Student: Burying a greasy side chain pays, but burying a polar one without a partner costs. How does a nanobody handle a site that mixes both, on the beta-lactamase of Helicobacter sp. MIT 01-3238?

The target is: MLEKACNDKKDKEIQAATCNVLGGVYLKGKGIFGAGKGVYQNYKKAYEYFKKSCDEIEAQNSQFGCFHLGYLHAQGKGTRQNSYLAKEYYGKACDMGNQGACNIYKDMQ

The starting binder is: EVQLVESGGGLVQPGGSLRLSCAASGFTSSIAAMAWFRQAPGKEREFVAESVLGFILNYGASVVGRFTMSRDDSKNTVYLQMNSLRAEDTAVYYCAALSLRNPTFDYDYWGQGTLVTVSS

Backbone model:
Amino acid sequence: MLEKACNDKKDKEIQAATCNVLGGVYLKGKGIFGAGKGVYQNYKKAYEYFKKSCDEIEAQNSQFGCFHLGYLHAQGKGTRQNSYLAKEYYGKACDMGNQGACNIYKDMQ
Amino acid sequence: EVQLVESGGGLVQPGGSLRLSCAASGFTSSIAAMAWFRQAPGKEREFVAESVLGFILNYGASVVGRFTMSRDDSKNTVYLQMNSLRAEDTAVYYCAALSLRNPTFDYDYWGQGTLVTVSS
């Protein structure tokens, strides 16, 4: 269900939001749902789903995918640590109205 | 900072119904999900229901078909309609919120809880 919605391009807001949730599922290694029906933690899959969310530039929900990509680059999770890329993704999320990303971006040099 | 206030708990007979409310205040624009959890004495906290992005609803196996979660965005409030209540539903029910600013996707904001007692 979640994977189908994340790949369905008919509603960009739903697609961006759902891909972000799937990224979170793989980041935690269990479902956000709290029901315990999870997957093994996989930072590379988390990265891929957050990137799908971030790349939906027409969707406001893509700001959250971009925010989480900034986090993964900052921490070196699913990718080599890179502060310049982290700042770029936080800046992208900030431009989309993500206040948390704006605050982080402002503090980065 | 998000504040969550639950209400609507009480004593109810088996087979009865009860509606819980959770009002969110503060910087609520970053909330991606709201959920209900419950904890009975001597047991671990159990997931009950969650509303993700206002349109994805998930329920715990023990309550599916009996409990319904809904949301009033104009009031930043979520509800838990509990029908066909059983003794094993007796617990303190907690409202929780997940912020999209949270890089670990954990529920970080919690209310103080509201007690539901199902007893004859």
């Amino acid at each position: 269900m979640l994977e189908k919605a994340c790949n369905d391009k008919k509603d960009k807001e739903i697609q961006a939001a759902t891909c972000n949730v799937l990224g979170g599922v793989y980041l935690k290694g269990k479902g956000i749902f709290g029901a315990g029906k999870g997957v093994y933690q996989n930072y590379k899959k988390a990265y891929e789903y957050f990137k799908k969310s971030c790349d939906e530039i027409e969707a406001q929900n893509s700001q959250f995918g971009c925010f989480h990509l900034g986090y993964l680059h900052a921490q070196g999770k699913g990718t080599r640590q890179n502060s310049y890329l982290a700042k770029e993704y936080y800046g992208k999320a900030c431009d989309m109205g993500n206040q948390g990303a704006c605050n982080i971006y402002k503090d980065m040099q | 900072e998000v504040q969550l206030v639950e209400s609507g708990g009480g004593l109810v007979q088996p087979g009865g119904s009860l509606r819980l409310s959770c009002a969110a205040s503060g910087f609520t624009s970053s909330i991606a999900a709201m959920a209900w959890f419950r904890q009975a004495p001597g047991k671990e906290r159990e997931f009950v229901a969650e509303s993700v992005l206002g349109f994805i609803l998930n329920y715990g196996a023990s309550v599916v078909g009996r409990f319904t979660m809904s949301r009033d965005d104009s009031k930043n409030t979520v509800y838990l309609q509990m029908n066909s209540l059983r003794a094993e539903d007796t617990a303190v029910y907690y409202c929780a919120a997940l912020s999209l600013r949270n890089p670990t996707f954990d529920y970080d904001y919690w209310g103080q809880g509201t007690l539901v007692t199902v007893s004859s």

Tutor: We can follow it through substitutions, each step building on the best design so far, the parent. Every structure and outcome here is computed, and none is measured. Numbering runs sequentially along each chain, with no antibody scheme. The starting binder has no reliably predicted placement on the target.

Student: Take L to W at position 100, in the binder's CDR3. Does predicted binding match, exceed or fall short of the parent's?

Tutor: It matches, so the parent stays. W100 lies against target A17, N20, V21 and F64 and hydrogen-bonds to N61. Those contacts look useful, but bring no evident gain.

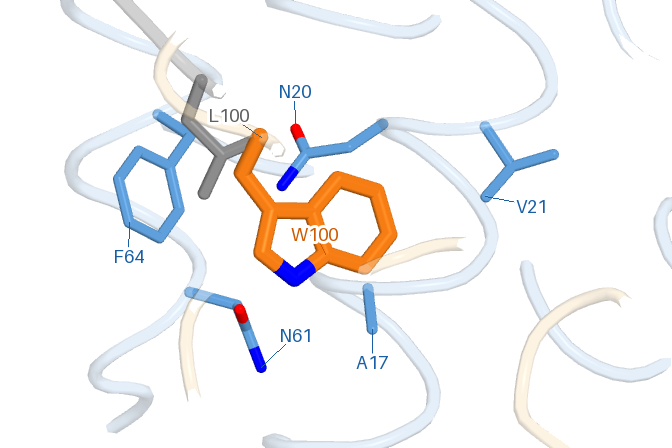
L to W at position 100 near target A17, N20, V21, N61 and F64, with the old side chain gray, the new one orange and the target blue. Each close-up shows one of several predicted models, with close polar atoms joined by dashes; only those that persist from model to model count as bonds in the text.

Student: Is P to W at position 103, also in CDR3, a neutral change?

Tutor: Yes, it is predicted to be neutral, and is set aside. W103 rests on target F67 and Y71, a natural pairing of aromatic rings that apparently isn't enough.

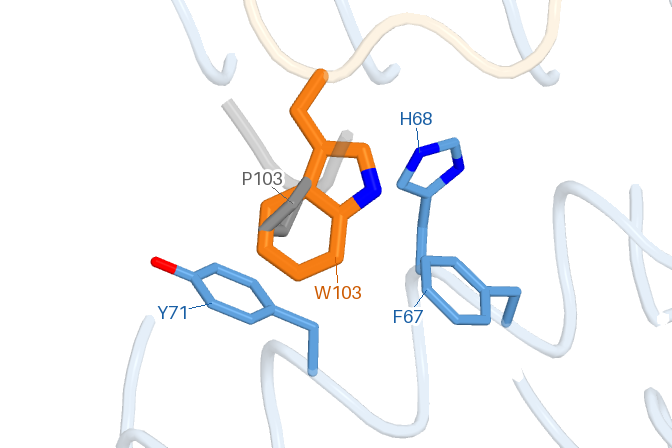
P to W at position 103, with target F67, H68 and Y71.

Student: Does L to I at position 98, in CDR3, improve binding, or is it a liability?

Tutor: Neither, by prediction, so leucine stays. The substitution only moves a branch in a greasy side chain, and the binder's placement remains uncertain.

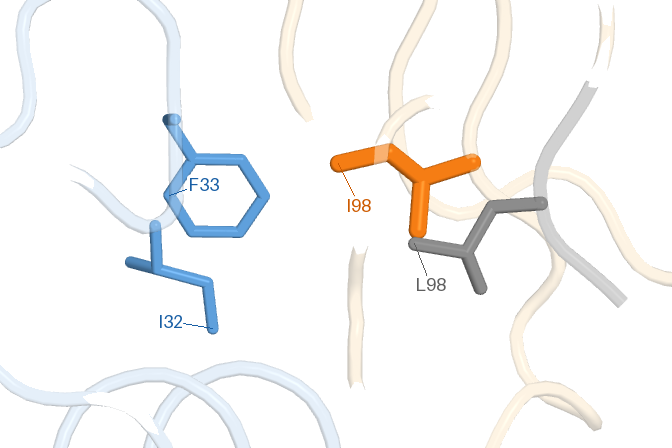
L to I at position 98, with target I32 and F33.

Student: Would you keep or drop L to M at position 53, in CDR2, with F to T at position 105, in CDR3?

Tutor: Drop them; predicted binding suffers. Trading a large ring for a small polar group may remove useful greasy surface, but neither design docks convincingly, and the two substitutions can't be separated.

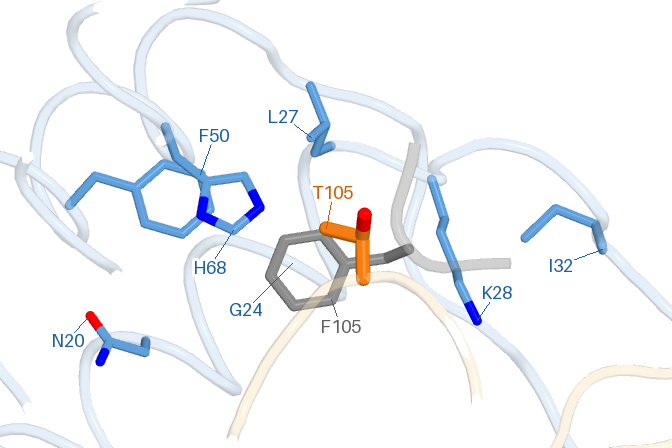
F to T at position 105, with target G24, L27, K28, F50 and H68.

Student: How does L to I at position 100 with Y to R at position 107, both in CDR3, compare with the parent?

Tutor: It falls short in the prediction and is dropped. One changes branching and the other swaps a ring for a positive charge, but there are no trustworthy contacts to explain the loss.

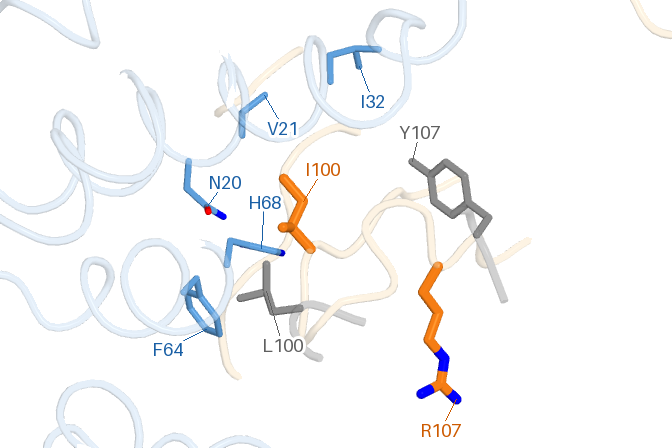
L to I at position 100 and Y to R at position 107, with target N20, V21, I32, F64 and H68.

Student: Is L to I at position 100 neutral when paired with P to K at position 103?

Tutor: No, the pair is predicted to be detrimental and is discarded. Lysine adds charge and removes proline's restraint on the loop, though with the placement still unsettled, the cause is unclear.

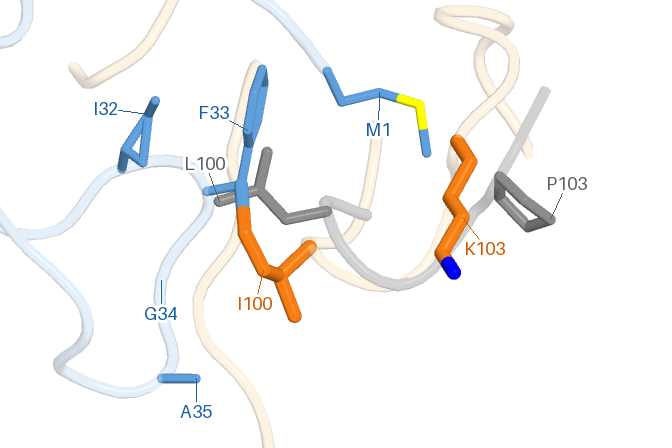
L to I at position 100 and P to K at position 103, with the old binder laid onto the new pose near target M1, I32, F33, G34 and A35.

Student: Is R to N at position 101, in CDR3, a help or a liability?

Tutor: It improves predicted binding greatly and becomes the parent. The binder now has a definite placement, with N101 against target F64 and F67 and hydrogen-bonded to target N98. A compact, neutral amide probably fits beside those rings and meets its polar partner more easily than a long, charged arginine.

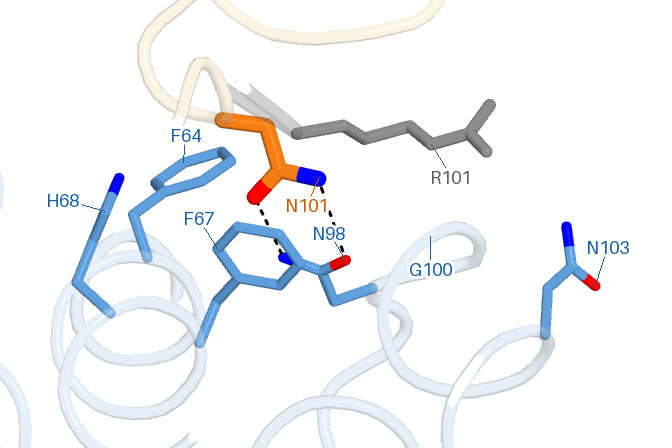
R to N at position 101, with target F64, F67, H68 and N98.

Student: Would you keep N to Q at position 58, in CDR2, with T to F at position 104, in CDR3?

Tutor: No; modelled binding weakens. Binder N58 rests on target A35, whereas Q58 only grazes target F33. Binder T104 skims target K28, and the larger F104 merely skims K28 and Y71. Binder F105 also stops packing against K28, so the added bulk seems to disturb contacts without replacing them.

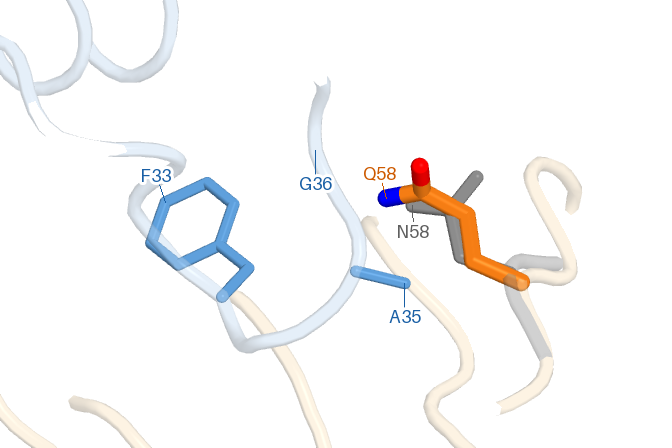
N to Q at position 58, with target F33, A35 and G36.

Student: Where does I to L at position 56, in CDR2, leave us relative to the parent?

Tutor: About level in predicted binding, so isoleucine stays. Binder I56 covers target M1 and L2, while L56 covers only L2, and binder F37 gains contact with target G34. Either greasy shape seems acceptable here.

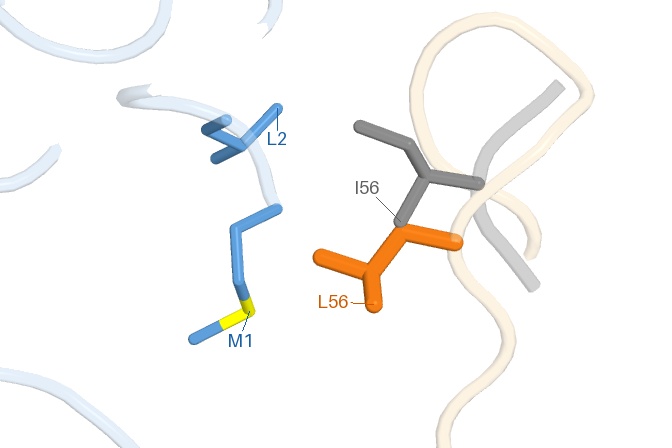
I to L at position 56, with target M1 and L2.

Student: Is A to L at position 32, in CDR1, with L to R at position 100 a neutral change?

Tutor: No, it is predicted to be beneficial, and both carry forward. Binder position 32 brushes target V21 before and after. L100 contacts target N20 and F64, with a backbone hydrogen bond to N20. R100 keeps F64, hydrogen-bonds to N61 and makes a backbone hydrogen bond to H68. Arginine's long stem and polar tip plausibly suit this mixed patch. Elsewhere, binder V52 gains target V21, while binder S30 leaves F64 and binder N102 loses its backbone bond to H68. Neither substitution can take sole credit.

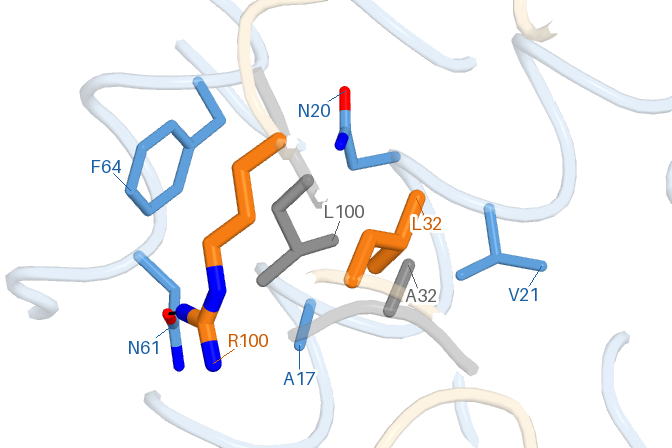
A to L at position 32 and L to R at position 100, with target A17, N20, V21, N61 and F64.

Student: Do S to D at position 30, in CDR1, and N to S at position 102, in CDR3, help or hurt?

Tutor: They improve predicted binding and give us a new parent. Binder position 30 has no consistent target contact either way. N102 only brushes target H68, whereas S102 makes a backbone hydrogen bond to it. The smaller side chain may let the loop settle differently, but binder R100 loses its bonds to target N61 and H68, so the contacts don't fully explain the gain.

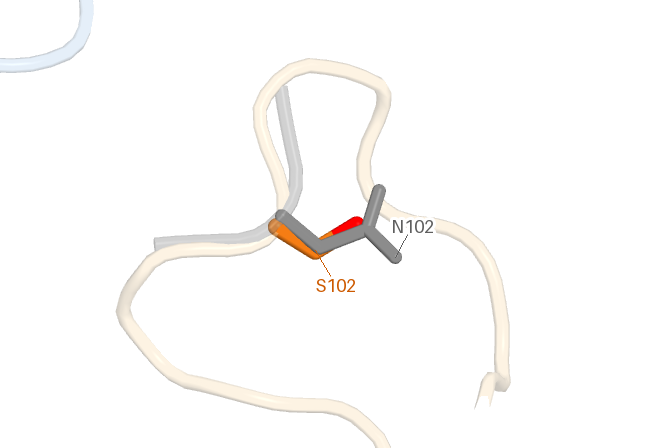
N to S at position 102, with no target residue close enough to be drawn.

Student: Keep or drop V to I at position 52, in CDR2, with Y to L at position 107?

Tutor: Drop them; predicted binding suffers badly. Binder V52 sits on target V21 and F33, while I52 sits on V21 and I32. L107, unlike Y107, packs against target F33, as binder A33, A35 and F37 now do. Meanwhile binder F105 loses target L27 and F33. The new contacts apparently cannot make up for that rearrangement.

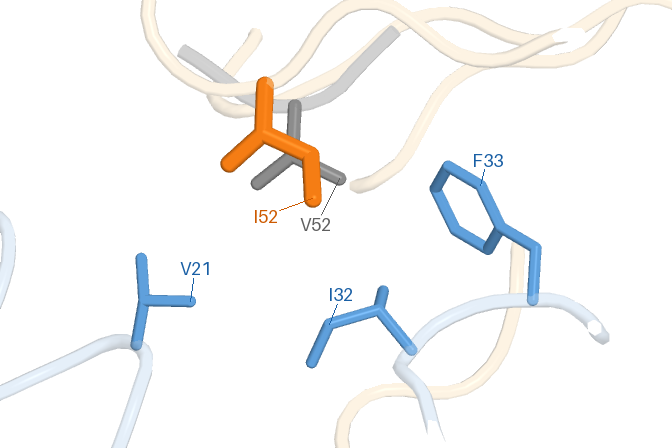
V to I at position 52, with target V21, I32 and F33.

Student: Does V to M at position 52, on its own, match, beat or trail the parent?

Tutor: It trails in the prediction, so valine stays. M52 still touches target V21 and F33, but binder F105 loses its backbone hydrogen bond to target K28. Both larger residues tried at 52 accompany lost F105 contacts, suggesting that extra bulk here shifts CDR3.

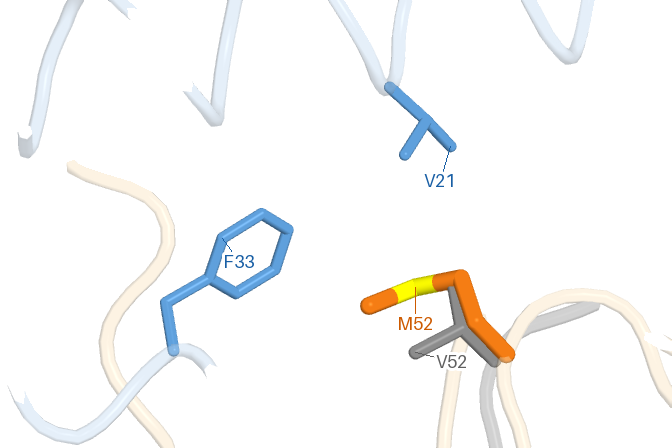
V to M at position 52, with target V21 and F33.

Student: Is F to L at position 105 with D to N at position 106, in CDR3, neutral?

Tutor: No, it is predicted to be severely detrimental and is rejected. In the parent, F105 nestles among target G24, L27, K28, F33, F50 and H68, with a backbone hydrogen bond to K28, and D106 forms a salt bridge with K28. The variant has no dependable placement. Leucine probably underfills the pocket, and asparagine lacks the charge for a salt bridge, but their shares of the loss are unknown.

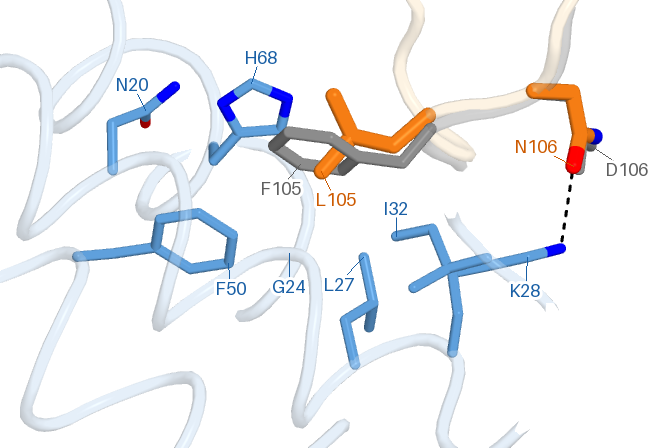
F to L at position 105 and D to N at position 106, with target G24, L27, K28, F50 and H68.

Student: Are R to G at position 100 and P to G at position 103 an improvement or a liability?

Tutor: A predicted liability, so the parent stands. Binder R100 lies on target F64 and P103 on Y71. G100 only grazes F64 and H68, and G103 grazes L27, H68 and Y71. Binder D30 picks up target F64, but N101 loses it. Two glycines likely cost both packing surface and loop stiffness.

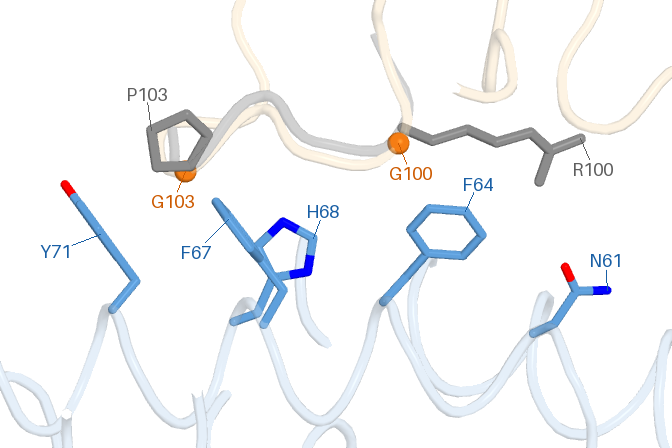
R to G at position 100 and P to G at position 103, with target F64, H68 and Y71.

Student: Would you keep N to S at position 101?

Tutor: No; predicted binding drops sharply. S101 hardly reaches target F64 and F67, and the hydrogen bond to target N98 disappears. Serine seems too short and arginine too long or too charged, while asparagine reaches all three partners.

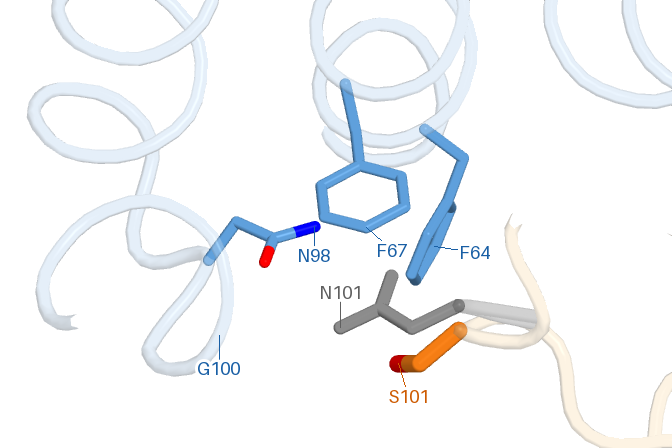
N to S at position 101, with target F64, F67, N98 and G100.

Student: Which design comes out best overall?

Tutor: The one carrying S to D at position 30, A to L at 32, L to R at 100, R to N at 101 and N to S at 102. Its predicted binding is far better than the start's, with moderate confidence in the interface.

Its sequence is: EVQLVESGGGLVQPGGSLRLSCAASGFTSDILAMAWFRQAPGKEREFVAESVLGFILNYGASVVGRFTMSRDDSKNTVYLQMNSLRAEDTAVYYCAALSRNSPTFDYDYWGQGTLVTVSS

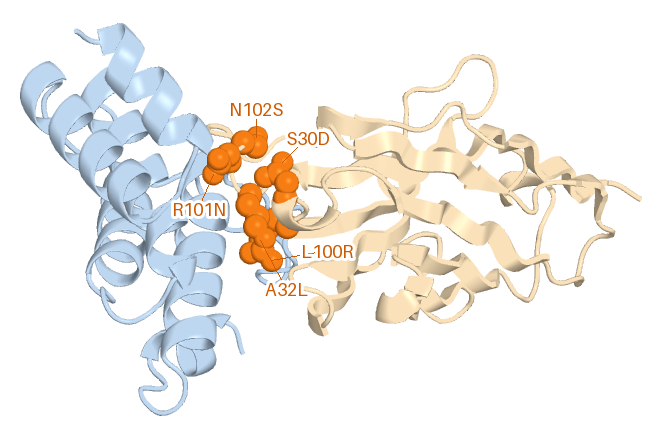
The whole final complex, with the target pale blue, the binder pale orange and the side chains that differ from the start as orange spheres.

Student: So what does this target want from a binder?

Tutor: The predictions favor an interface led by CDR3. The clearest preference is asparagine at binder position 101, against target F64 and F67 and bonded to N98. They also favor an aromatic ring at 105, in the pocket around target L27, F33 and F50, and an acid at 106 facing K28, though that evidence comes from combined substitutions. Binder R100 and P103 add packing on target F64 and Y71, and S102 offers its backbone to H68.

Around this, the models favor greasy support: binder L32, a compact V52 and L53 at target V21, L98 at target F33, and isoleucine or leucine at 56 on target L2. Binder E50 adds a hydrogen bond to the backbone of target F33. The predictions argue against arginine or serine at 101, extra bulk at 52, glycines at both 100 and 103, and giving up the ring and charge at 105 and 106.